# Reading a Nanobody Interface on a Polyhydroxyalkanoic Acid Synthase

## The starting pose

The target was a polyhydroxyalkanoic acid synthase from Pseudomonadota, possibly just one domain of it. The binder was a nanobody of 113 residues, numbered here sequentially along the chain. Every structure and every outcome below was computed, not measured.

Target sequence: MSNFVIHREHGISKAQAFEITEDWIVSAEKDYKMHCDVVRSDEQIRVNFSRAGVTGTLTVDDKVFDMQAKLGFLFKSFLPLIEKTVNQNLDNALQAVKDR

Starting nanobody sequence: DVQLQASGGGSVQAGGSLRLSCVASQNISSFIIIGWYRQVPGSQRERVALIVLRKIDYAGSVEGRFTISRDNAKNSIYLQMNNLKPEDSAVYYCRAIDGSSYWGQGTQVTVSS

In silico complex, binder last:
């Protein structure tokens, strides 16, 4: 299993961060057949996500996006590209909110 | 199992164009990695163009000349190859990766001087 971690201070409001997170949950389930177990509170959203070859946790609060993921062995050689892609998607989401 | 069938290969002169197609036997829209590899006899298959979580990654030798695309409604991936060179001659294979890795049978591309 290969791990990658994303820890991003987001600099937007909690409501905005939660909105991005809810959009990601919808996309993960719809577009990637991800099973998501979601625990929502006033303070944070925690998502345990899984599918064939991928498991992990996303935790979002008023300050950070924190993701820890485990990828199956087939993805080991692609890990740098996957990590770059996820970070770019987060950059784009944050920039879109800040530009508004 | 997912079957992938590549087509569109052929012979062209240097500077020409070809478009490869790869059709999957079932929906691959949720696959994490899809794309194209190529192989010349006696060598290992090498990456040509991949889509990884909707981001495109090209081998340096083809960037600017090749374009990968997909049509999820048709369960298809494409490779538009422009300004072809003799060194692009190879068998081209499509690949799709989910929890398993699936390969197409390949289609021959031959570029003459």
């Amino acid at each position: 299993m290969s791990n990658f971690v994303i820890h991003r201070e987001h600099g937007i409001s909690k409501a905005q961060a939660f909105e991005i997170t809810e959009d990601w949950i919808v996309s993960a389930e719809k577009d990637y057949k991800m099973h998501c177990d979601v625990v929502r509170s006033d303070e944070q959203i925690r998502v345990n996500f899984s599918r064939a070859g991928v498991t992990g946790t996303l935790t979002v609060d008023d300050k950070v996006f924190d993701m820890q993921a485990k990828l199956g062995f087939l993805f080991k050689s692609f890990l740098p590209l996957i990590e770059k892609t996820v970070n770019q998607n987060l950059d784009n989401a944050l920039q879109a909110v800040k530009d508004r | 199992d997912v079957q992938l069938q590549a087509s569109g290969g052929g012979s062209v002169q240097a500077g020409g164009s070809l478009r490869l197609s790869c059709v999957a036997s079932q929906n691959i829209s949720s696959f994490i990695i899809i794309g194209w590899y190529r192989q010349v006899p006696g060598s290992q298959r090498e990456r040509v163009a991949l889509i990884v979580l909707r981001k495109i990654d090209y081998a340096g030798s083809v960037e600017g000349r090749f374009t990968i695309s997909r049509d999820n409604a048709k369960n298809s991936i494409y490779l538009q190859m422009n300004n072809l060179k003799p060194e692009d001659s190879a068998v081209y294979y499509c690949r799709a990766i989910d929890g398993s890795s699936y390969w197409g049978q390949g289609t021959q591309v031959t570029v003459s001087s």

The nanobody sat mostly against helical surface on the target, with a strand residue, Arg51, and a few loop residues at one side. From CDR1, Ser30 lay against the target's Tyr32 and Lys33 and gave a backbone hydrogen bond to Arg51. Ile32 rested on Arg51 and Phe75, and Ile33 on Phe75 and Phe78.

CDR2 supplied the largest share. Leu50 met Phe78, Val52 covered Leu81 and Ile82, and Leu53 touched Tyr32 and Thr85. Arg54 formed a salt bridge with Asp31, Lys55 lay on Thr85, and Asp57 sat against Leu81. From CDR3, Ile97 contacted Phe75 and Phe78, Asp98 formed a salt bridge with Arg51, and Ser101 touched Leu74.

In each trial, one or two swaps were compared with the parent sequence, meaning the best design so far. At the outset, that was the starting nanobody.

## The rim of CDR1 and the CDR2 loop

**Trial 1** paired Ser30 to Val in CDR1 with Lys55 to Thr in CDR2. With the parent sequence as the baseline, the pair was predicted to keep affinity for the target about level, and the parent stayed as it was. Val30 kept Lys33 and the backbone hydrogen bond to Arg51 but lost Tyr32. Thr55 stayed on Thr85 and added a hydrogen bond to Gln88. Asp98 gave up its salt bridge with Arg51 for a backbone hydrogen bond to the same residue. Small gains and losses may simply have offset each other.

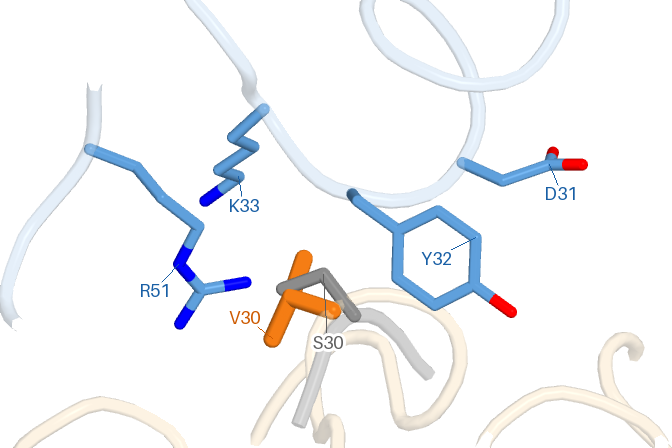
Ser30 to Val, with the old side chain in gray, the new one in orange and the target's Tyr32, Lys33 and Arg51 among the residues in blue. Only one of the repeated predictions is pictured each time, with dashes for its possible hydrogen bonds; some don't hold up in repeat predictions, and the text doesn't count them.

**Trial 2** was a single CDR2 swap, Val52 to Asn. If the binder were given this swap, it would likely bind the target far worse, so the parent sequence was kept. Val52 had covered the target's Leu81 and Ile82, and with Asn52 the modelling gave no placement that could be trusted. The likely reason is polarity: an amide is poorly suited to a spot lined by two greasy side chains.

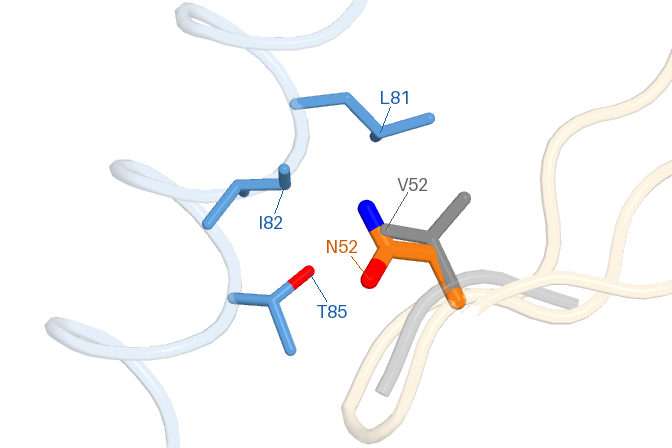
Val52 to Asn, laid onto the earlier design's pose, beside the target's Leu81, Ile82 and Thr85.

**Trial 3** changed Arg54 to Asn, also in CDR2. Entry — Arg54 to Asn, binder against the target: a predicted improvement on the parent sequence, and the swap was carried forward. Arg54 had held a salt bridge with the target's Asp31. Asn54 gave that up and made a hydrogen bond to Asn89 instead. Losing a salt bridge would not normally look like progress, and the contacts alone do not explain the gain.

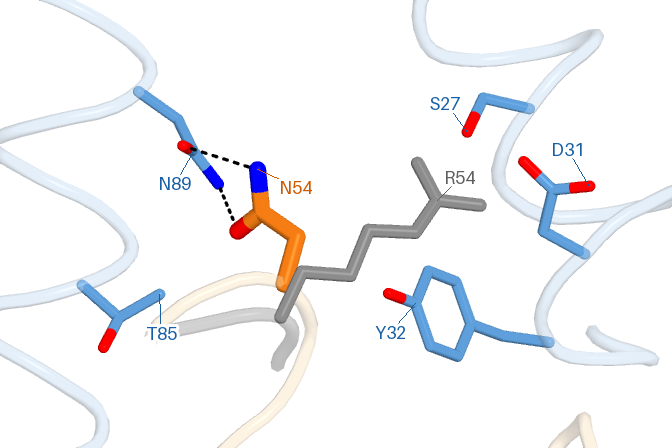
Arg54 to Asn, with the target's Asp31 and Asn89 among the residues drawn.

**Trial 4** changed Asp57 to Tyr, near the end of CDR2. With the new parent sequence as the baseline, the swap was predicted to raise affinity for the target, and it too was carried forward. Asp57 had only rested on the target's Leu81. Tyr57 covered both Leu81 and Lys84 and formed hydrogen bonds to the backbone and side chain of Thr85. Nearby, the binder's framework residue Arg47 picked up contact with Phe78 and hydrogen bonds to the backbone and side chain of Ser77. A large aromatic ring with a hydroxyl probably used this surface better than a small acid could.

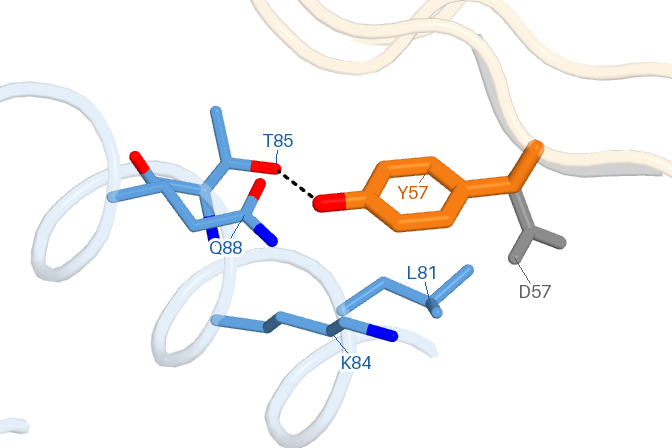
Asp57 to Tyr, beside the target's Leu81, Lys84, Thr85 and Gln88.

## Around Arg51 and Phe75, and back to CDR2

**Trial 5** joined Ile32 to Asn in CDR1 with Asp98 to Gln in CDR3. If the binder were given both, it would likely bind the target far worse, and the parent sequence stood. Ile32 had rested on the target's Arg51 and Phe75, while Asp98 by this stage made only light contact with Arg51, Ala52 and Phe75. Neither new side chain could be placed with confidence. Swapping a greasy residue for a polar one beside Phe75 is a plausible cause, but this trial could not separate the two changes.

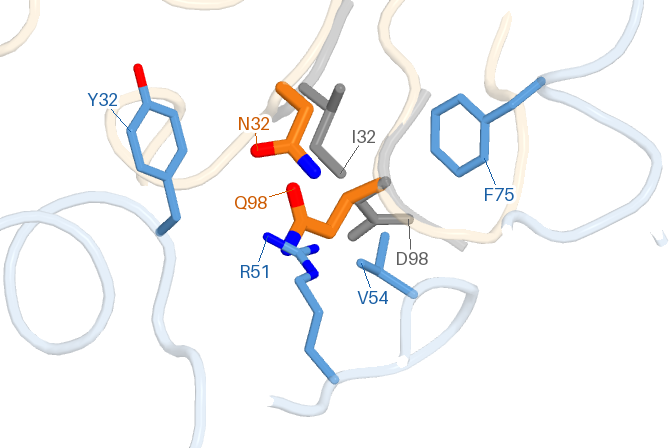
Ile32 to Asn and Asp98 to Gln, laid onto the earlier design's pose, near the target's Arg51 and Phe75.

**Trial 6** returned to position 52 with Val52 to His. Entry — Val52 to His, binder against the target: a large predicted regression from the parent sequence, which was retained. Val52 was still covering the target's Leu81 and Ile82, and again no dependable pose emerged for the replacement. His is bulkier than Asn but shares its polarity, so polarity remains the simplest explanation for both results.

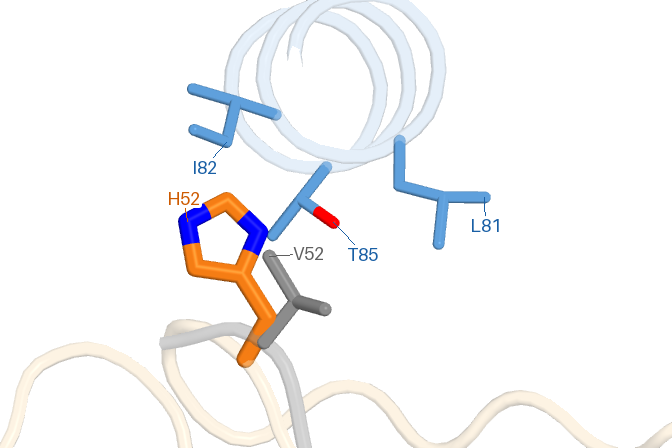
Val52 to His, laid onto the earlier design's pose, beside the target's Leu81, Ile82 and Thr85.

**Trial 7** moved to CDR3 with Gly99 to Tyr. With the parent sequence as the baseline, the swap was predicted to keep affinity for the target about the same, so nothing was carried forward. Gly99 had grazed the target's Ala52, Gly53 and Leu74. Tyr99 settled against Ala52 and Gly53. Those are two very small residues, and they may have offered the ring little to hold.

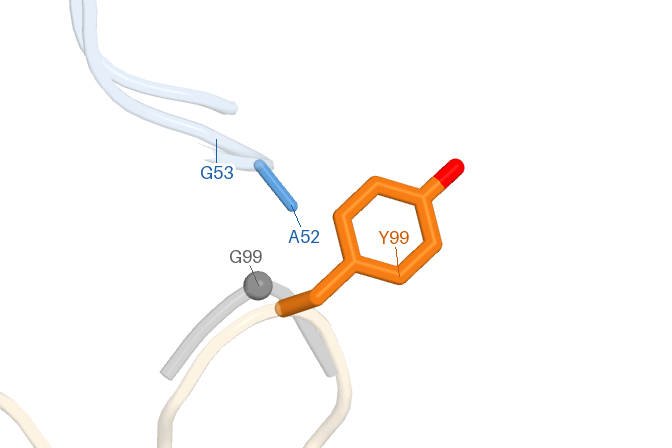
Gly99 to Tyr, beside the target's Ala52 and Gly53.

**Trial 8** paired two CDR2 swaps, Lys55 to Leu and Tyr57 to Trp. If the binder were given both, it would likely bind the target better, and both were carried forward. Lys55 had touched only Thr85, whereas Leu55 reached Leu81, Lys84 and Thr85. Trp57 kept Leu81 but lost Tyr57's contact with Lys84 and its hydrogen bonds to Thr85. Asn54 gained a hydrogen bond to Thr85, and Ile97 gained contact with Leu74. The extra greasy contact from Leu55 may have outweighed what was lost at position 57, though the pair was never split.

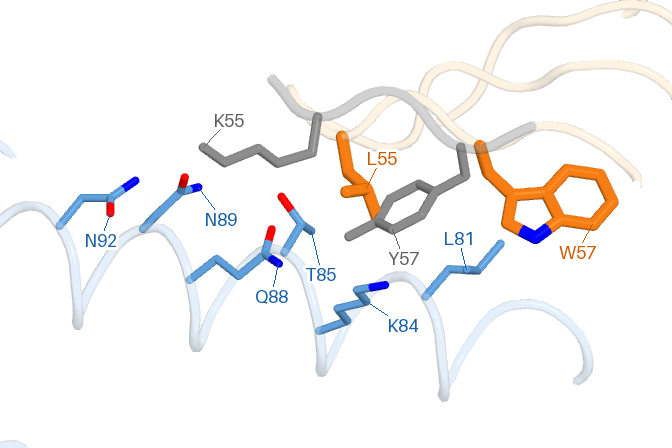
Lys55 to Leu and Tyr57 to Trp, with the target's Leu81, Lys84 and Thr85 among the residues drawn.

## The tip of CDR2 and the isoleucines of CDR1

**Trial 9** changed Asn54 to Gly. Entry — Asn54 to Gly, binder against the target: a large predicted regression from the parent sequence, which was kept. Asn54 had formed hydrogen bonds to the target's Thr85 and Asn89, while Gly54 merely brushed Tyr32. The whole pose shifted: Ser30 lost Tyr32 and Lys33, and Ile33 lost Phe75. Ser29 gained a backbone hydrogen bond to Arg51, and Arg47 and Leu50 gained contact with Leu81. Gly has no side chain to replace the lost hydrogen bonds, which probably mattered.

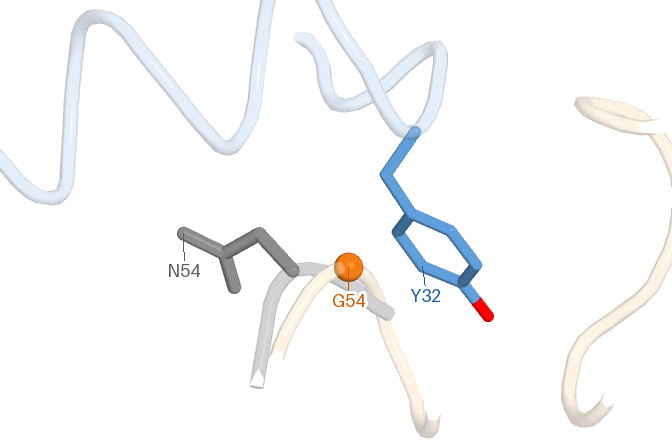
Asn54 to Gly, with the old binder laid onto the new pose, near the target's Tyr32.

**Trial 10** changed two CDR1 neighbors, Ile32 to Glu and Ile33 to Phe. With the parent sequence as the baseline, the pair was predicted to lower affinity for the target by a wide margin, and the parent remained. Ile32 had rested on Arg51 and Phe75, and Ile33 on Phe75 and Phe78. Neither replacement had a reliable modelled position. An acid so close to Phe75 is a likely problem, but the share due to Phe33 is unknown.

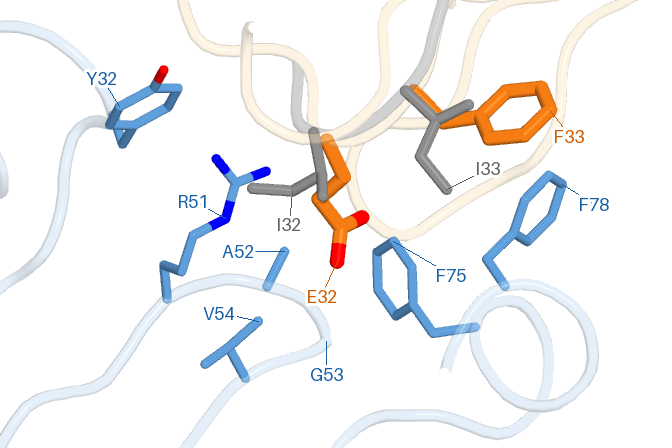
Ile32 to Glu and Ile33 to Phe, laid onto the earlier design's pose, with the target's Arg51, Phe75 and Phe78 among the residues drawn.

**Trial 11** changed Leu55 to Arg. If the binder were given this swap, it would likely bind the target worse, so Leu55 stayed. Leu55 had touched Leu81, Lys84 and Thr85. Arg55 lay on Thr85 and Gln88 and gained a hydrogen bond to Gln88, but it lost Leu81 and put its positive charge near that of Lys84. The hydrogen bond between Asn54 and Thr85 also disappeared. Repulsion between like charges probably contributed.

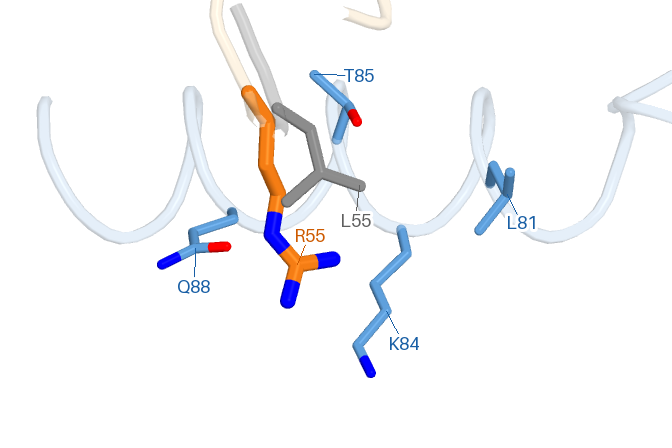
Leu55 to Arg, beside the target's Leu81, Lys84, Thr85 and Gln88.

## CDR3 and its borders with CDR1 and CDR2

**Trial 12** changed Ser101 to Asp in CDR3. Entry — Ser101 to Asp, binder against the target: no real predicted change from the parent sequence, which was left alone. Both side chains lay against the target's Leu74, and no other contact was altered. Both are small and polar, which may be why the exchange counted for little.

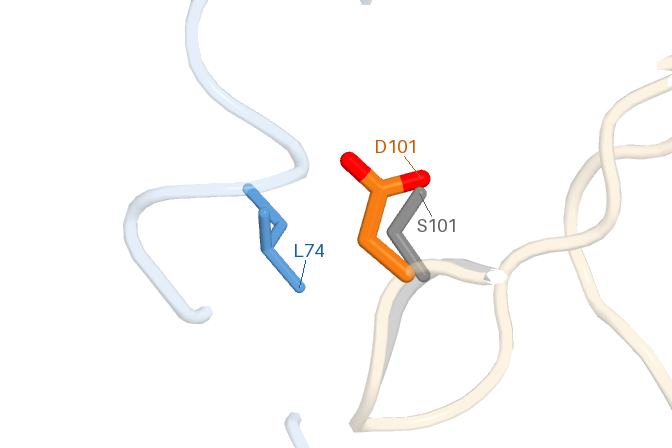
Ser101 to Asp, beside the target's Leu74.

**Trial 13** combined Leu53 to Asp in CDR2 with Arg95 to Val in CDR3. With the parent sequence as the baseline, the pair was predicted to lower affinity for the target sharply, and neither swap was kept. Leu53 had covered Tyr32 and Thr85. Asp53 stayed against Tyr32 and made hydrogen bonds to Tyr32 and Asn89, but lost Thr85. Arg95 had only skimmed Leu74 and Phe78, and Val95 held no steady contact. Asp98 regained a salt bridge with Arg51, while Ile97 lost Leu74. Losing greasy contact at position 53 may be the larger cost, although the two swaps were not tested apart.

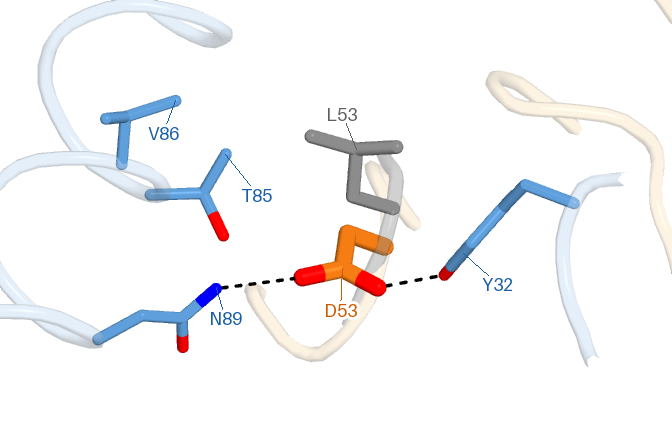
Leu53 to Asp, with the target's Tyr32, Thr85 and Asn89 among the residues drawn.

**Trial 14** changed Ile33 to Arg in CDR1. If the binder were given this swap, it would likely bind the target far worse, and Ile33 was retained. Ile33 had sat against the target's Phe75 and Phe78, and Arg33 could not be placed with any confidence. A charged side chain between two aromatic, greasy residues is probably a poor exchange for Ile.

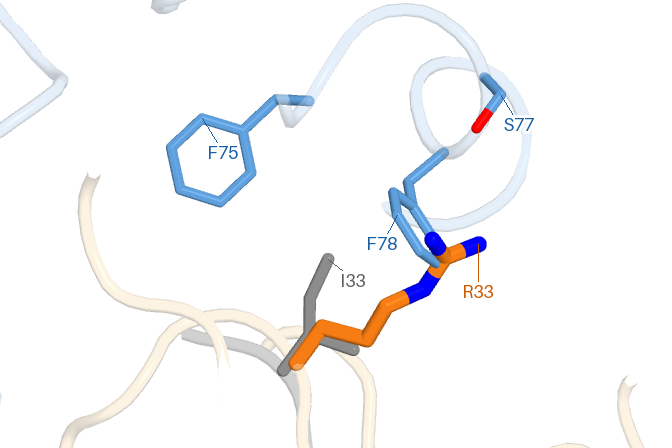
Ile33 to Arg, laid onto the earlier design's pose, beside the target's Phe75, Ser77 and Phe78.

**Trial 15** changed Asp98 to Glu in CDR3. Entry — Asp98 to Glu, binder against the target: a predicted regression from the parent sequence, so Asp98 stayed. Asp98 had made only light contact with Arg51, Ala52 and Phe75, whereas the longer Glu98 formed a salt bridge with Arg51. That looks favorable on paper, and the listed contacts do not show why the design fared worse.

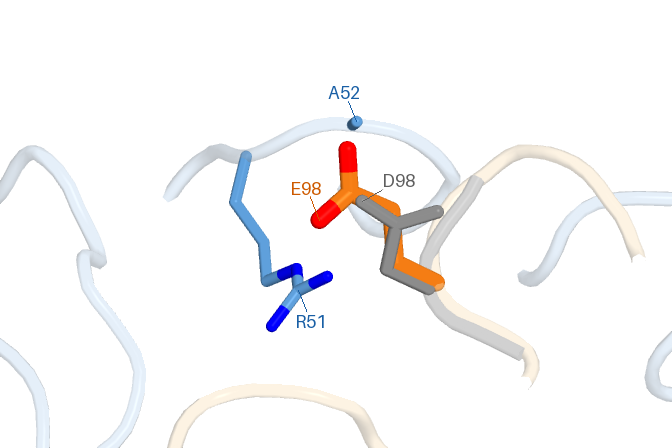
Asp98 to Glu, beside the target's Arg51 and Ala52.

**Trial 16** changed Gly99 to Gln. With the parent sequence as the baseline, the swap was predicted to lower affinity for the target, and Gly99 was kept. Gly99 had lightly touched Arg51, Ala52, Gly53 and Leu74, while Gln99 lay against Ala52 alone. Val52 gained a backbone hydrogen bond to Thr85, but Asn54 lost its hydrogen bond to Thr85 and Leu55 lost Leu81. Those CDR2 losses may account for the drop.

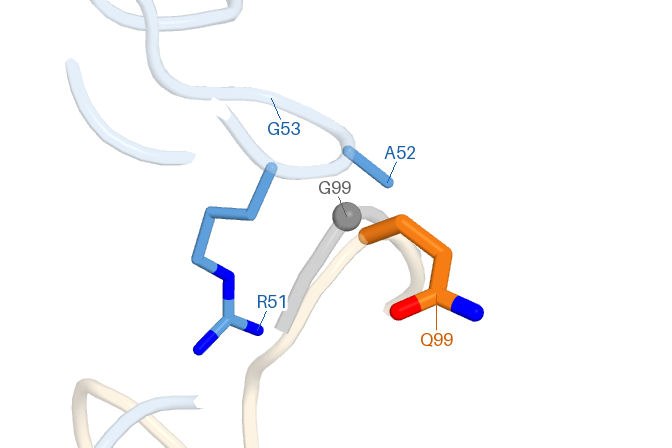
Gly99 to Gln, beside the target's Arg51, Ala52 and Gly53.

**Trial 17** tested Ile32 to Asn by itself. If the binder were given this swap, it would likely bind the target far worse, and the parent sequence was unchanged. Asn32 stayed on Phe75 and gained hydrogen bonds to Arg51 and to the backbone of Ala52. Even so, the pose shifted. Val52 moved onto Phe75 and Phe78, Leu53 gained Phe75, Ser30 lost Tyr32 and Lys33, and Arg47 lost its hydrogen bond to the backbone of Ser77. New hydrogen bonds probably did not repay the lost greasy surface. The result also shows that this swap alone was predicted to be very damaging, with Asp98 untouched.

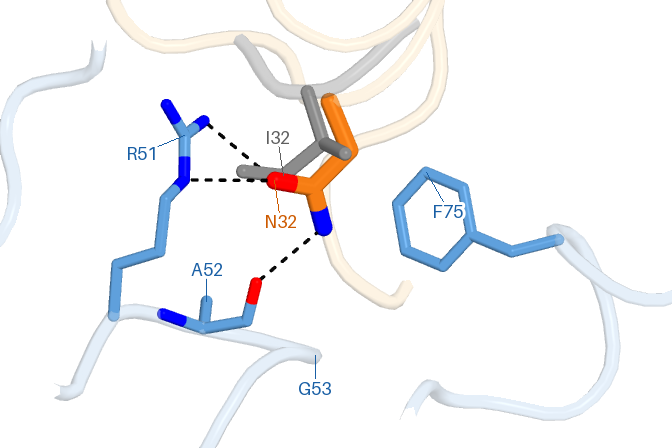
Ile32 to Asn, with the old binder laid onto the new pose, beside the target's Arg51, Ala52, Gly53 and Phe75.

## The finished interface

The best design overall was the parent sequence set in Trial 8. It differed from the starting nanobody by Arg54 to Asn, Lys55 to Leu and Asp57 to Trp, and it was predicted to bind far better than the start.

Final nanobody sequence: DVQLQASGGGSVQAGGSLRLSCVASQNISSFIIIGWYRQVPGSQRERVALIVLNLIWYAGSVEGRFTISRDNAKNSIYLQMNNLKPEDSAVYYCRAIDGSSYWGQGTQVTVSS

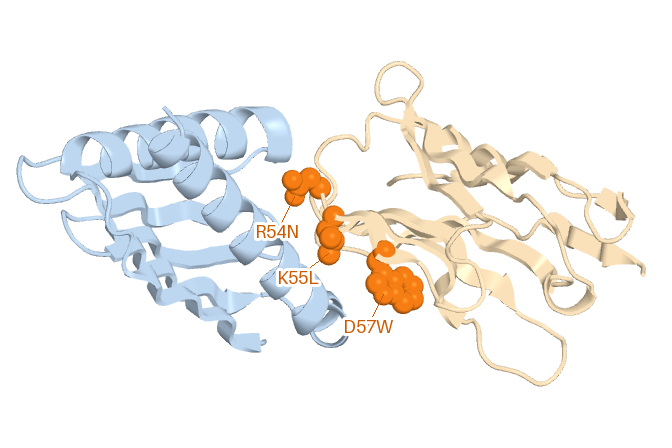
The whole final complex, with the target in pale blue, the binder in pale orange and the side chains that differ from the start as orange spheres.

## What this target wants from a binder

The predictions favored a greasy center. Ile32 and Ile33 served the surface around Phe75 and Phe78, and Val52 served Leu81 and Ile82. Asn at 32, Arg at 33, and Asn or His at 52 each cost a great deal alone. Leu53 probably belongs to this group, though its only replacement, Asp, came with a second swap.

Around that center, chemistry was more specific. Position 54 favored Asn, which could hydrogen-bond to Asn89 and Thr85, over both Arg and Gly. Position 55 favored Leu over Arg near Lys84. Leu's advantage over the original Lys is less certain, because it arrived together with Trp57. Position 57 favored an aromatic residue against Leu81: Tyr improved on Asp by itself, while Trp was tested only alongside Leu55.

CDR3 offered less room for gain. Asp98 was preferred to Glu, even though Glu made a salt bridge. Gly99 accepted Tyr without benefit and fared worse as Gln, and Ser101 could become Asp at no clear cost. At the rim, Val30 appeared tolerable, though only in a pair.

The predictions therefore favor keeping polar and charged side chains out of the greasy center, avoiding added positive charge near Lys84, and not counting on a new hydrogen bond or salt bridge to make up for a disturbed fit.